# Fitting a nanobody to the helical face of an Hpt domain

A protein surface that mixes oily and charged side chains makes conflicting demands on a binder. Nonpolar patches are best covered closely enough to exclude water, while charged groups need either water or a polar partner. The mostly helical site studied here, on an Hpt domain-containing protein from Oscillibacter sp., posed that problem to a 123-residue nanobody. All structures and outcomes below came from computation, with no affinity measured.

Target sequence: MTLDQFYRAVGGTAAEAAPRLGGADHALRFLRLFPLDDSFPQLSEALGRGDVQTAFRAAHTLKGVAANLGLERLRALASDMTECLRRGDLSGAQARLAETETAYRRVLAALEELK

Starting nanobody: QVQLVETGGGLVQAGGSLRLSCVASGGGYRITAMGWFRQAPGKERDFVAGIDWDSGSAYYQDSVKGRFTISRDNAKNTVYLQMNSLKPEDTAVYYCKAFVIPRSDPSIYARVWGRGTLVTVSS

The two are predicted to dock like this:
């Protein structure tokens, strides 16, 4: 799988990532380490226990990481959850978790094919 | 169950060097990536460096580029962090982290942390 095929599969663009990370080669190196990011599992766990403050920080971090990597689909979903949690809308964030997890898992699966 | 154990921390003068090691033990998992994070007292845990396990491609936080080098030894399931030109602001507990996938079910994954090793850099 090429880098262009990867971004099409996950709903993003390399063009948005490369300038922020100092070029396509740097973007690829950072992208391959995305599995080390805890933001999504922290978000999922915090939502499961109703911890709005922790969930907000996790969603906000996930949004930032996804933006830096050009993962536009995941960024948009994380952004929606962040805004729910900013206003204390736990139910709104919980309602979005399944779709966000699907997008997140798609990134992890596509990274295995990029190697 | 995968367990990570860091070694190599200690007290060092500014400008000095340390080499951290982290050994992953346990069976039934494939390591896909490892990295180093650090936590200064009262601060959040911050990314330092990461390495893709298969390719060996490395990525560094800007504040450590040129001073720190991450490497791995696939045969020993070990990741290293060579820290040169150490500064007082590098003082932190350094944590090893791994992303692993069970060999029997690649749809399952885990993130594992080590217990940490303290690095103190004095002026």
């Amino acid at each position: 799988m090429t880098l262009d095929q990867f971004y099409r599969a996950v709903g993003g663009t390399a063009a948005e990532a490369a300038p922020r990370l100092g070029g396509a080669d740097h973007a690829l190196r950072f992208l391959r380490l995305f599995p080390l990011d805890d933001s999504f599992p922290q978000l999922s766990e915090a939502l499961g226990r109703g911890d709005v403050q922790t969930a907000f920080r996790a969603a906000h971090t996930l949004k930032g990481v996804a933006a830096n990597l050009g993962l536009e689909r995941l960024r948009a979903l994380a952004s929606d959850m962040t805004e729910c949690l900013r206003r204390g809308d736990l139910s709104g964030a919980q309602a979005r978790l399944a779709e966000t997890e699907t997008a997140y898992r798609r990134v992890l699966a596509a990274l295995e094919e990029l190697k | 169950q995968v367990q990570l154990v860091e070694t190599g921390g200690g007290l060092v003068q500014a400008g000095g060097s340390l080499r951290l090691s982290c050994v992953a033990s346990g069976g039934g998992y494939r390591i896909t990536a490892m990295g180093w994070f650090r936590q200064a007292p009262g601060k959040e845990r911050d990314f330092v460096a990461g390495i893709d396990w298969d390719s060996g491609s490395a990525y560094y936080q800007d504040s450590v580029k040129g001073r720190f080098t991450i490497s791995r030894d696939n045969a020993k399931n070990t990741v290293y962090l060579q820290m040169n030109s150490l500064k007082p602001e590098d003082t932190a507990v350094y944590y090893c982290k791994a992303f692993v996938i069970p060999r029997s079910d690649p749809s399952i994954y885990a993130r594992v942390w080590g217990r940490g090793t303290l690095v103190t850099v004095s002026s």

Residues are numbered sequentially along each chain, without an antibody numbering scheme. Each round swapped one or two binder residues in the running best, initially the starting nanobody, and compared the result with it.

## CDR2 and the helix around target Leu33

Round 1 changed binder Gly50 to Asn, and the predicted effect was strongly negative. Glycine, in CDR2, had only grazed target Leu33, and the variant could not be placed on the target with confidence. Glycine has no side chain, so even a modest amide may have needed more room than the position offered.

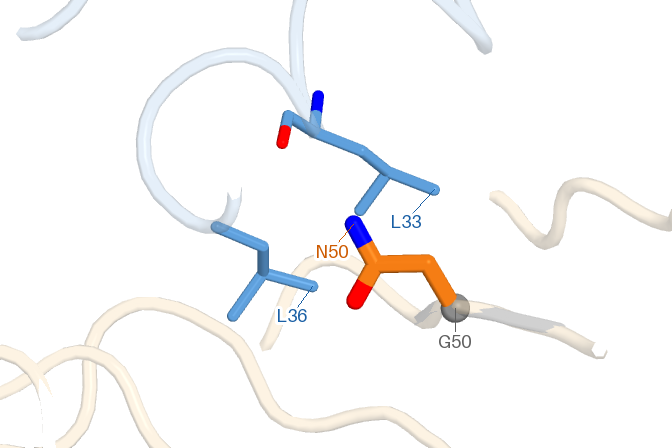
Gly50 to Asn, overlaid on the earlier pose near target Leu33 and Leu36, with the old side chain gray, the new one orange and target residues blue. Here and below, any dashes link polar atoms that lie close in one sampled model; some don't hold up in repeat predictions, and the text doesn't count them.

In round 2, Gly50 to Leu made a much poorer predicted binder. Again no reliable binding pose emerged. Leucine would ordinarily be a good chemical match for target Leu33, so its result suggested a shortage of space more than a problem with polarity.

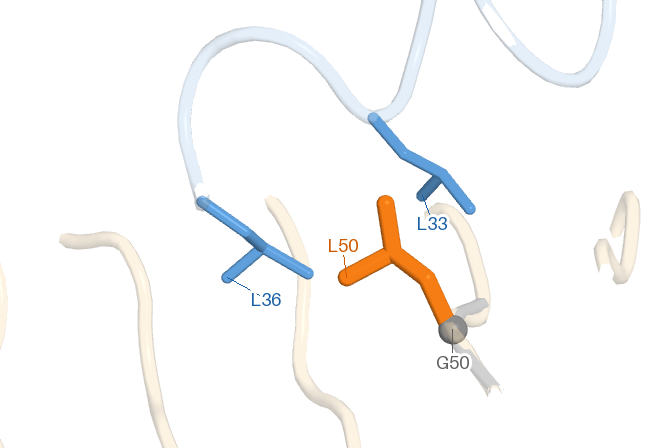
Gly50 to Leu, overlaid on the earlier pose beside target Leu33 and Leu36.

Round 3 combined Ser57 to Gly with Tyr59 to Ile, both in CDR2, and the pair was predicted to be beneficial. Isoleucine lay against target Arg29, Phe30 and Leu33, as tyrosine had. Glycine retained serine's faint contact with Arg29 and also brushed Leu33, while binder Arg111 lost a hydrogen bond to the backbone of target Asp37. Smaller residues may have let CDR2 settle more comfortably against the helix, but neither swap was tested alone. Both entered the running best.

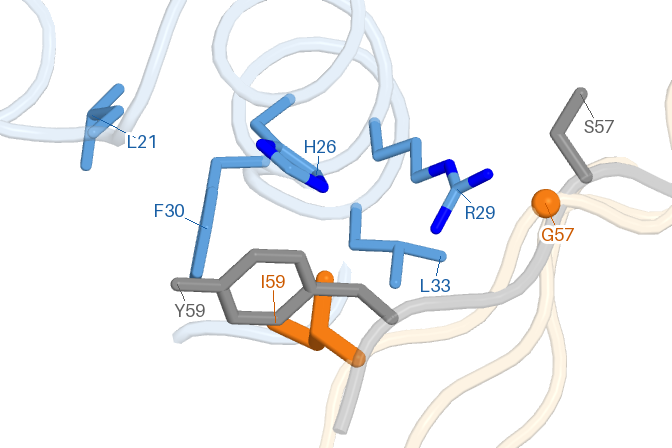
Ser57 to Gly and Tyr59 to Ile, with target residues including Arg29, Phe30 and Leu33.

## Target Glu112 and the Leu33–Leu36 patch

Ile101 to Phe, in round 4, was predicted to be neutral. Either side chain at this CDR3 position rested against target Glu112. A glutamate offers only a short stretch of nonpolar carbon, so the larger ring probably had little extra to cover. Isoleucine stayed.

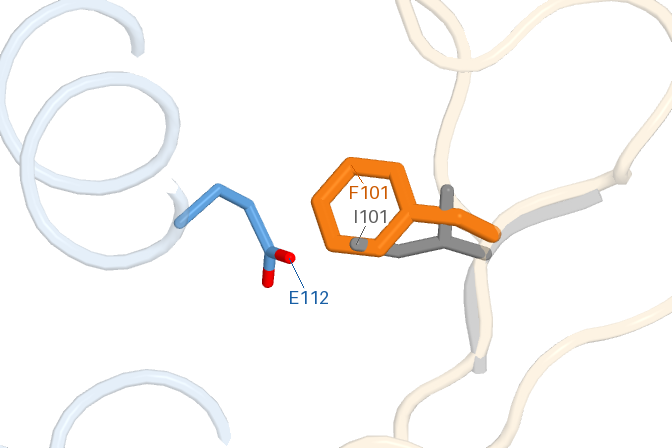
Ile101 to Phe next to target Glu112.

Round 5 paired Ala33 to Lys with Gly57 to Asp, which together were expected to hurt badly. Binder Ala33, in CDR1, had sat against target Leu36, and Gly57 had lightly touched target Arg29 and Leu33. The variant had no dependable pose. Both swaps added bulk and charge near leucines, which cannot replace the water that a buried charge gives up, but this round could not apportion the blame.

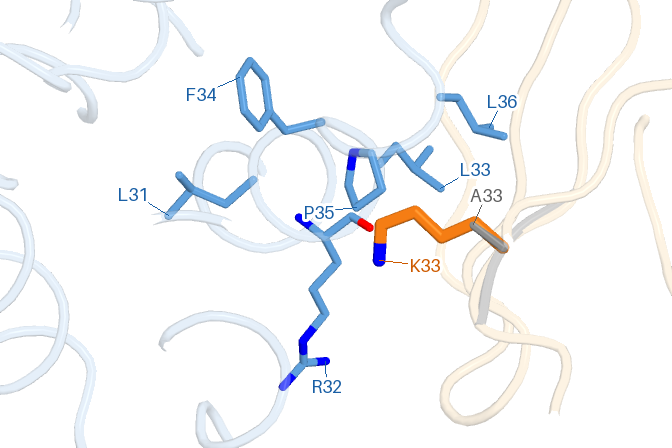
Ala33 to Lys, overlaid on the earlier pose near target Leu33, Pro35 and Leu36.

For round 6, Gly50 to Trp had a large negative predicted effect. In the running best, this glycine just reached target Leu33 and Leu36. With tryptophan, the way the proteins met became uncertain, as would be expected if the bulky ring held them apart.

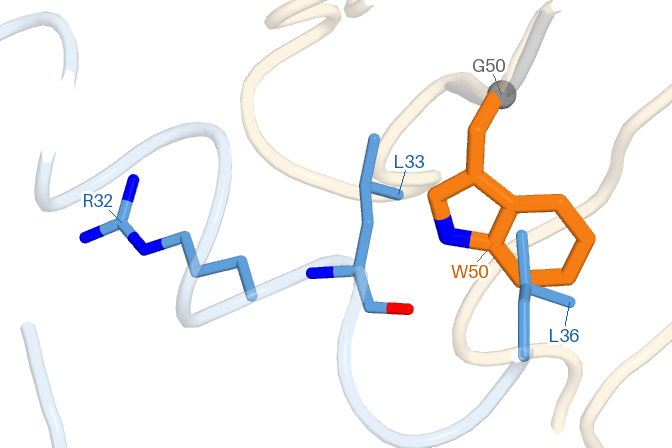
Gly50 to Trp, overlaid on the earlier pose with target Arg32, Leu33 and Leu36.

Round 7 tried Gly50 to Lys, which was predicted to be highly deleterious. Glycine's light contact with the target leucines gave way to no credible arrangement. Lysine can bend around obstacles, but flexibility apparently did not make up for its size, and its charge may have added to the cost.

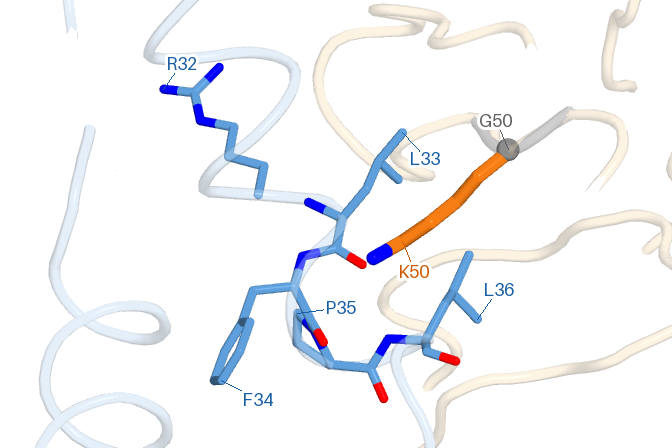
Gly50 to Lys, overlaid on the earlier pose near target Arg32, Leu33 and Leu36.

With Asp52 to Tyr in round 8, the nanobody became a far poorer predicted binder. This CDR2 aspartate had lain against target Arg32, and in the starting design it had also formed a salt bridge with target Lys115. No trustworthy pose was found for tyrosine. A small acid plausibly suited these basic neighbors, although lost charge and added bulk could not be told apart.

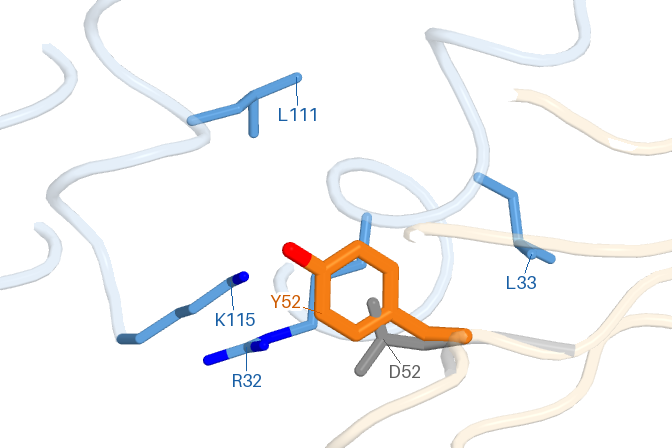
Asp52 to Tyr among target Arg32, Leu33, Leu111 and Lys115.

## Where CDR3 and CDR1 met the target

Round 9 swapped Tyr109 to Pro in CDR3 and left predicted binding essentially unchanged. Tyrosine had leaned on target Arg105 and Leu108, whereas proline only skimmed them. Either the ring's contacts contributed little or proline compensated by stiffening the loop. The running best kept tyrosine.

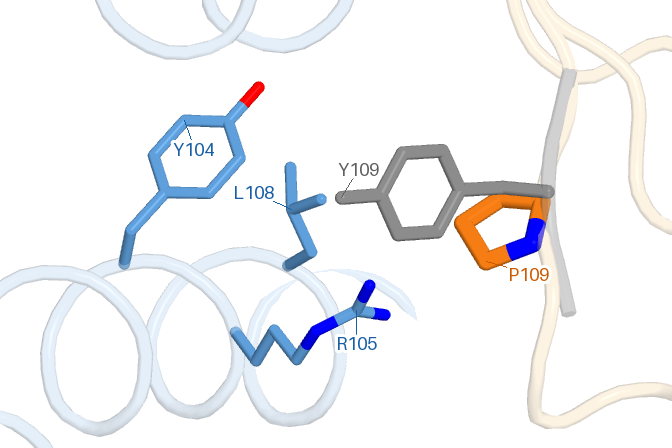
Tyr109 to Pro near target Tyr104, Arg105 and Leu108.

In round 10, Ala33 to Glu was expected to hurt severely. Alanine's methyl group had met target Leu36, and with glutamate the complex could not be modelled convincingly. Unlike round 5, this round isolated position 33, and it suggested that a long, charged side chain fitted poorly against the nonpolar patch.

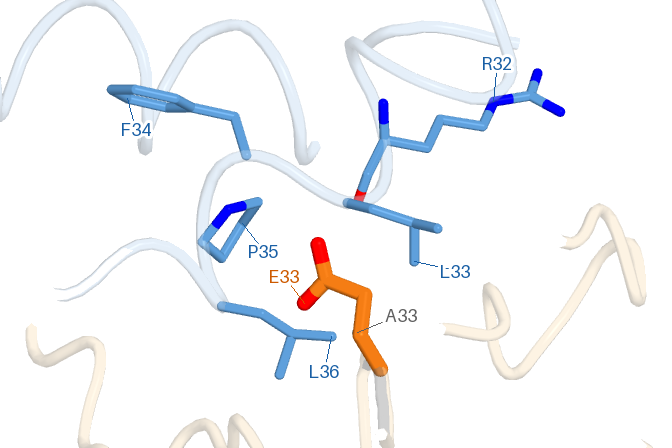
Ala33 to Glu, overlaid on the earlier pose near target Leu33, Pro35 and Leu36.

The predicted effect of Lys97 to Arg, in round 11, was sharply negative. At the base of CDR3, lysine had lain along target Leu36, hydrogen-bonded to its backbone and formed a salt bridge with target Asp38. Arginine kept the positive charge yet yielded no reliable pose. Its broad, flat guanidinium group may not have fitted where lysine's compact tip did, a reminder that a conservative swap can still change the geometry.

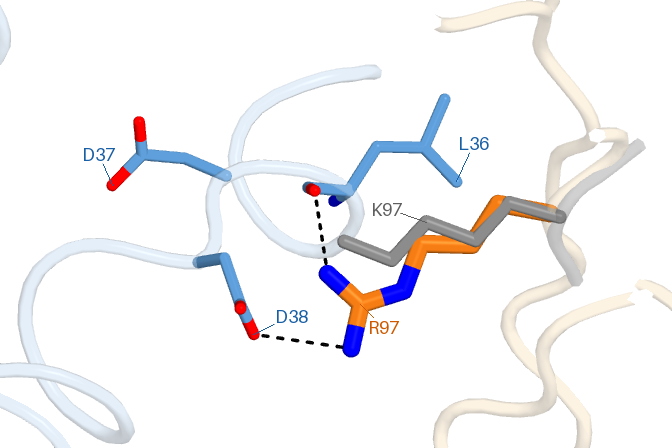
Lys97 to Arg beside target Leu36, Asp37 and Asp38.

Round 12 took Arg30 to Leu in CDR1 and was predicted to be deleterious. Arginine had formed a salt bridge with target Glu112, while leucine made no lasting contact with the target. A shorter, uncharged side chain cannot pair with a carboxylate, so the missing bridge was the likeliest cause.

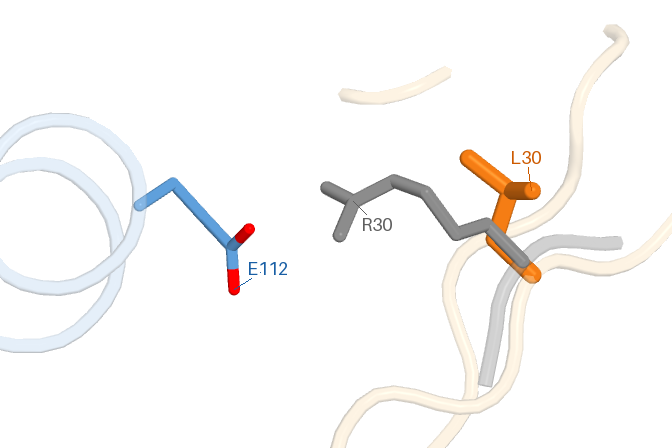
Arg30 to Leu near target Glu112.

Round 13 changed Ala33 to Val and produced a better predicted binder. Valine kept alanine's contact with target Leu36 and extended it to target Leu33. Its short, branched side chain seemed to fill spare space without bringing a charge to the leucines, which also fitted the glutamate result. The swap was carried forward.

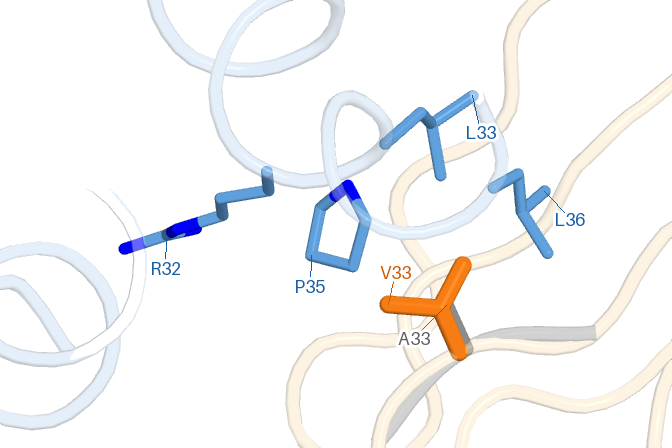
Ala33 to Val with target Arg32, Leu33, Pro35 and Leu36.

Arg111 to Tyr, the CDR3 swap of round 14, was expected to hurt. Tyrosine preserved arginine's hydrogen bonds to target Tyr104 and the Pro35 backbone, stayed against target Pro41 and added nonpolar contact with Pro35. It could not, however, make the salt bridge to target Asp38. The extra packing apparently did not repay the loss of charge, and arginine remained.

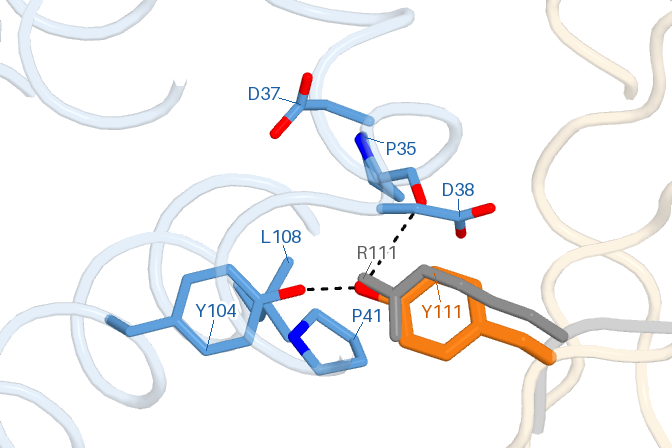
Arg111 to Tyr among target residues including Pro35, Asp38, Pro41 and Tyr104.

## Along the CDR2 and CDR3 loops

Round 15 tested Gly50 to Ala, and the predicted effect was negative, though milder than for the larger residues. Alanine pressed on target Leu33, where glycine had merely brushed Leu33 and Leu36. A firmer contact need not be a better one: even a methyl group may have crowded the fit.

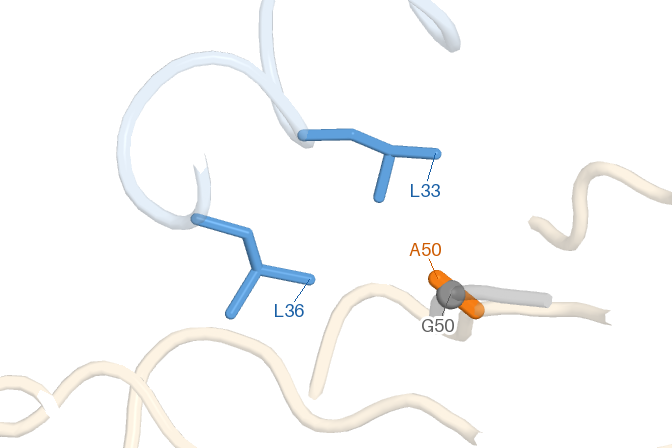
Gly50 to Ala beside target Leu33 and Leu36.

In round 16, Gly50 to Tyr was predicted to be strongly deleterious. The variant lacked a convincing pose over the target leucines that glycine had approached. Small, polar, aliphatic, charged and aromatic replacements had all fared worse than glycine, making limited room the simplest shared explanation.

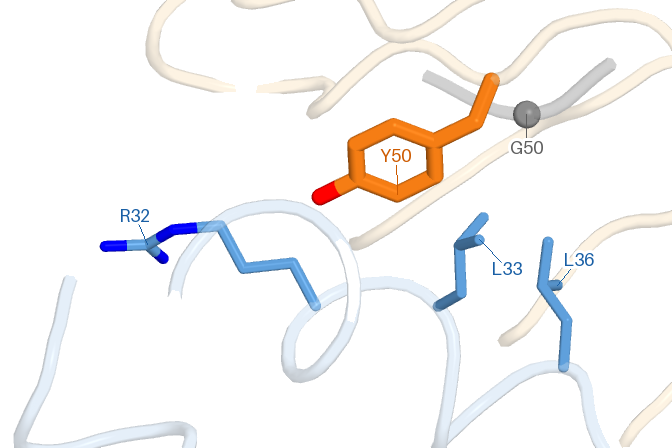
Gly50 to Tyr, overlaid on the earlier pose with target Arg32, Leu33 and Leu36.

Round 17 changed Val100 to Gly in CDR3, a swap expected to help. Neither residue touched the target consistently, and binder Arg111 even lost its salt bridge to target Asp38 and its hydrogen bond to the Pro35 backbone. The contacts therefore did not explain the gain, though glycine may have eased the loop into a favorable shape. This design became the running best.

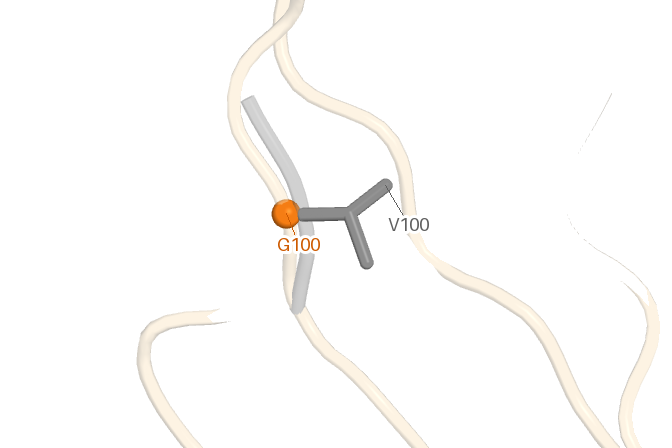
Val100 to Gly, with no target residue near enough to be drawn.

Pro102 to Ser, in round 18, had a positive predicted effect. This CDR3 position made no persistent target contact with either residue, and binder Tyr109 lost its packing against target Arg105. Again the contacts gave no reason, but replacing proline frees the backbone and might have relaxed the loop. Serine was retained.

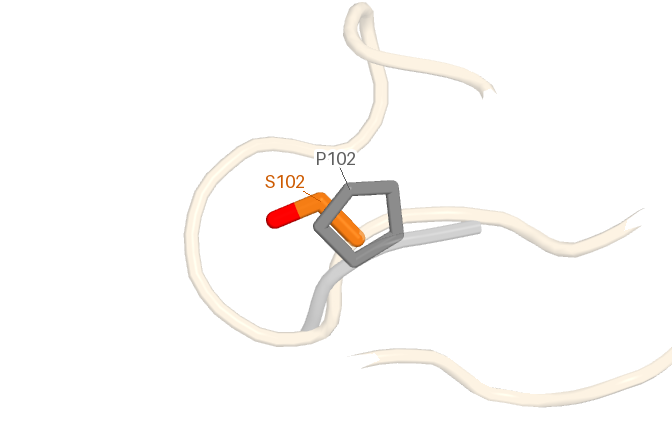
Pro102 to Ser, with no target residue within drawing range.

Round 19 swapped Asp54 to Gly in CDR2 and was predicted to be neutral. Aspartate had rested against target Lys115, and glycine gave up that contact. It may have been worth little, since binder Asp52 supplied the salt bridge to that lysine in the running best. Asp54 was kept.

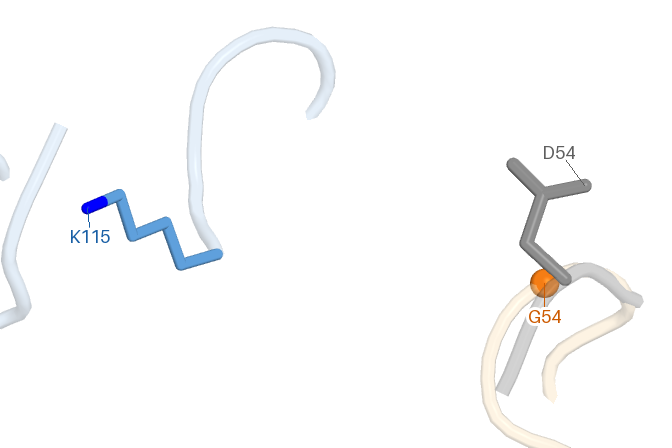
Asp54 to Gly near target Lys115.

## What the target's surface asked of a binder

The overall best design came from round 18 and carried Ala33 to Val, Ser57 to Gly, Tyr59 to Ile, Val100 to Gly and Pro102 to Ser. It was a far better predicted binder than the starting nanobody, with a confidently modelled interface in which the salt bridge from binder Arg111 to target Asp38 was present again.

Final nanobody: QVQLVETGGGLVQAGGSLRLSCVASGGGYRITVMGWFRQAPGKERDFVAGIDWDSGGAIYQDSVKGRFTISRDNAKNTVYLQMNSLKPEDTAVYYCKAFGISRSDPSIYARVWGRGTLVTVSS

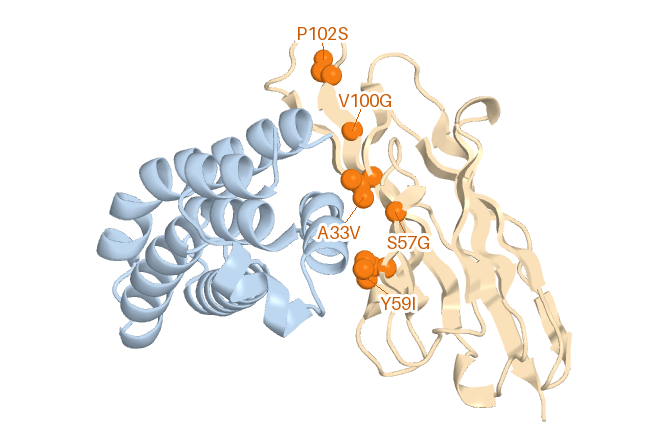
The whole final complex, with the target pale blue, the binder pale orange and side chains that differ from the start shown as orange spheres.

Over the target's nonpolar patch, the predictions favored compact residues. Binder Val33 covered target Leu33, Pro35 and Leu36, while position 50 did best with no side chain at all. Ile59, adopted together with Gly57, lay against target Arg29, Phe30 and Leu33. Binder Phe99, never varied, covered target Pro35 and Leu108.

Around that patch, they favored complementary charges of the right shape: binder Lys97 and Arg111 toward target Asp38, Arg30 toward target Glu112, and Asp52 toward target Arg32 and Lys115. Binder positions 54, 101 and 109 each tolerated the swap tried, and glycine at 100 and serine at 102 were preferred despite making no stable target contact.

The predictions argued against adding any side chain at binder position 50, placing a long, charged one at 33, exchanging Lys97 for arginine, or trading the charges at 30, 52 and 111 for uncharged bulk.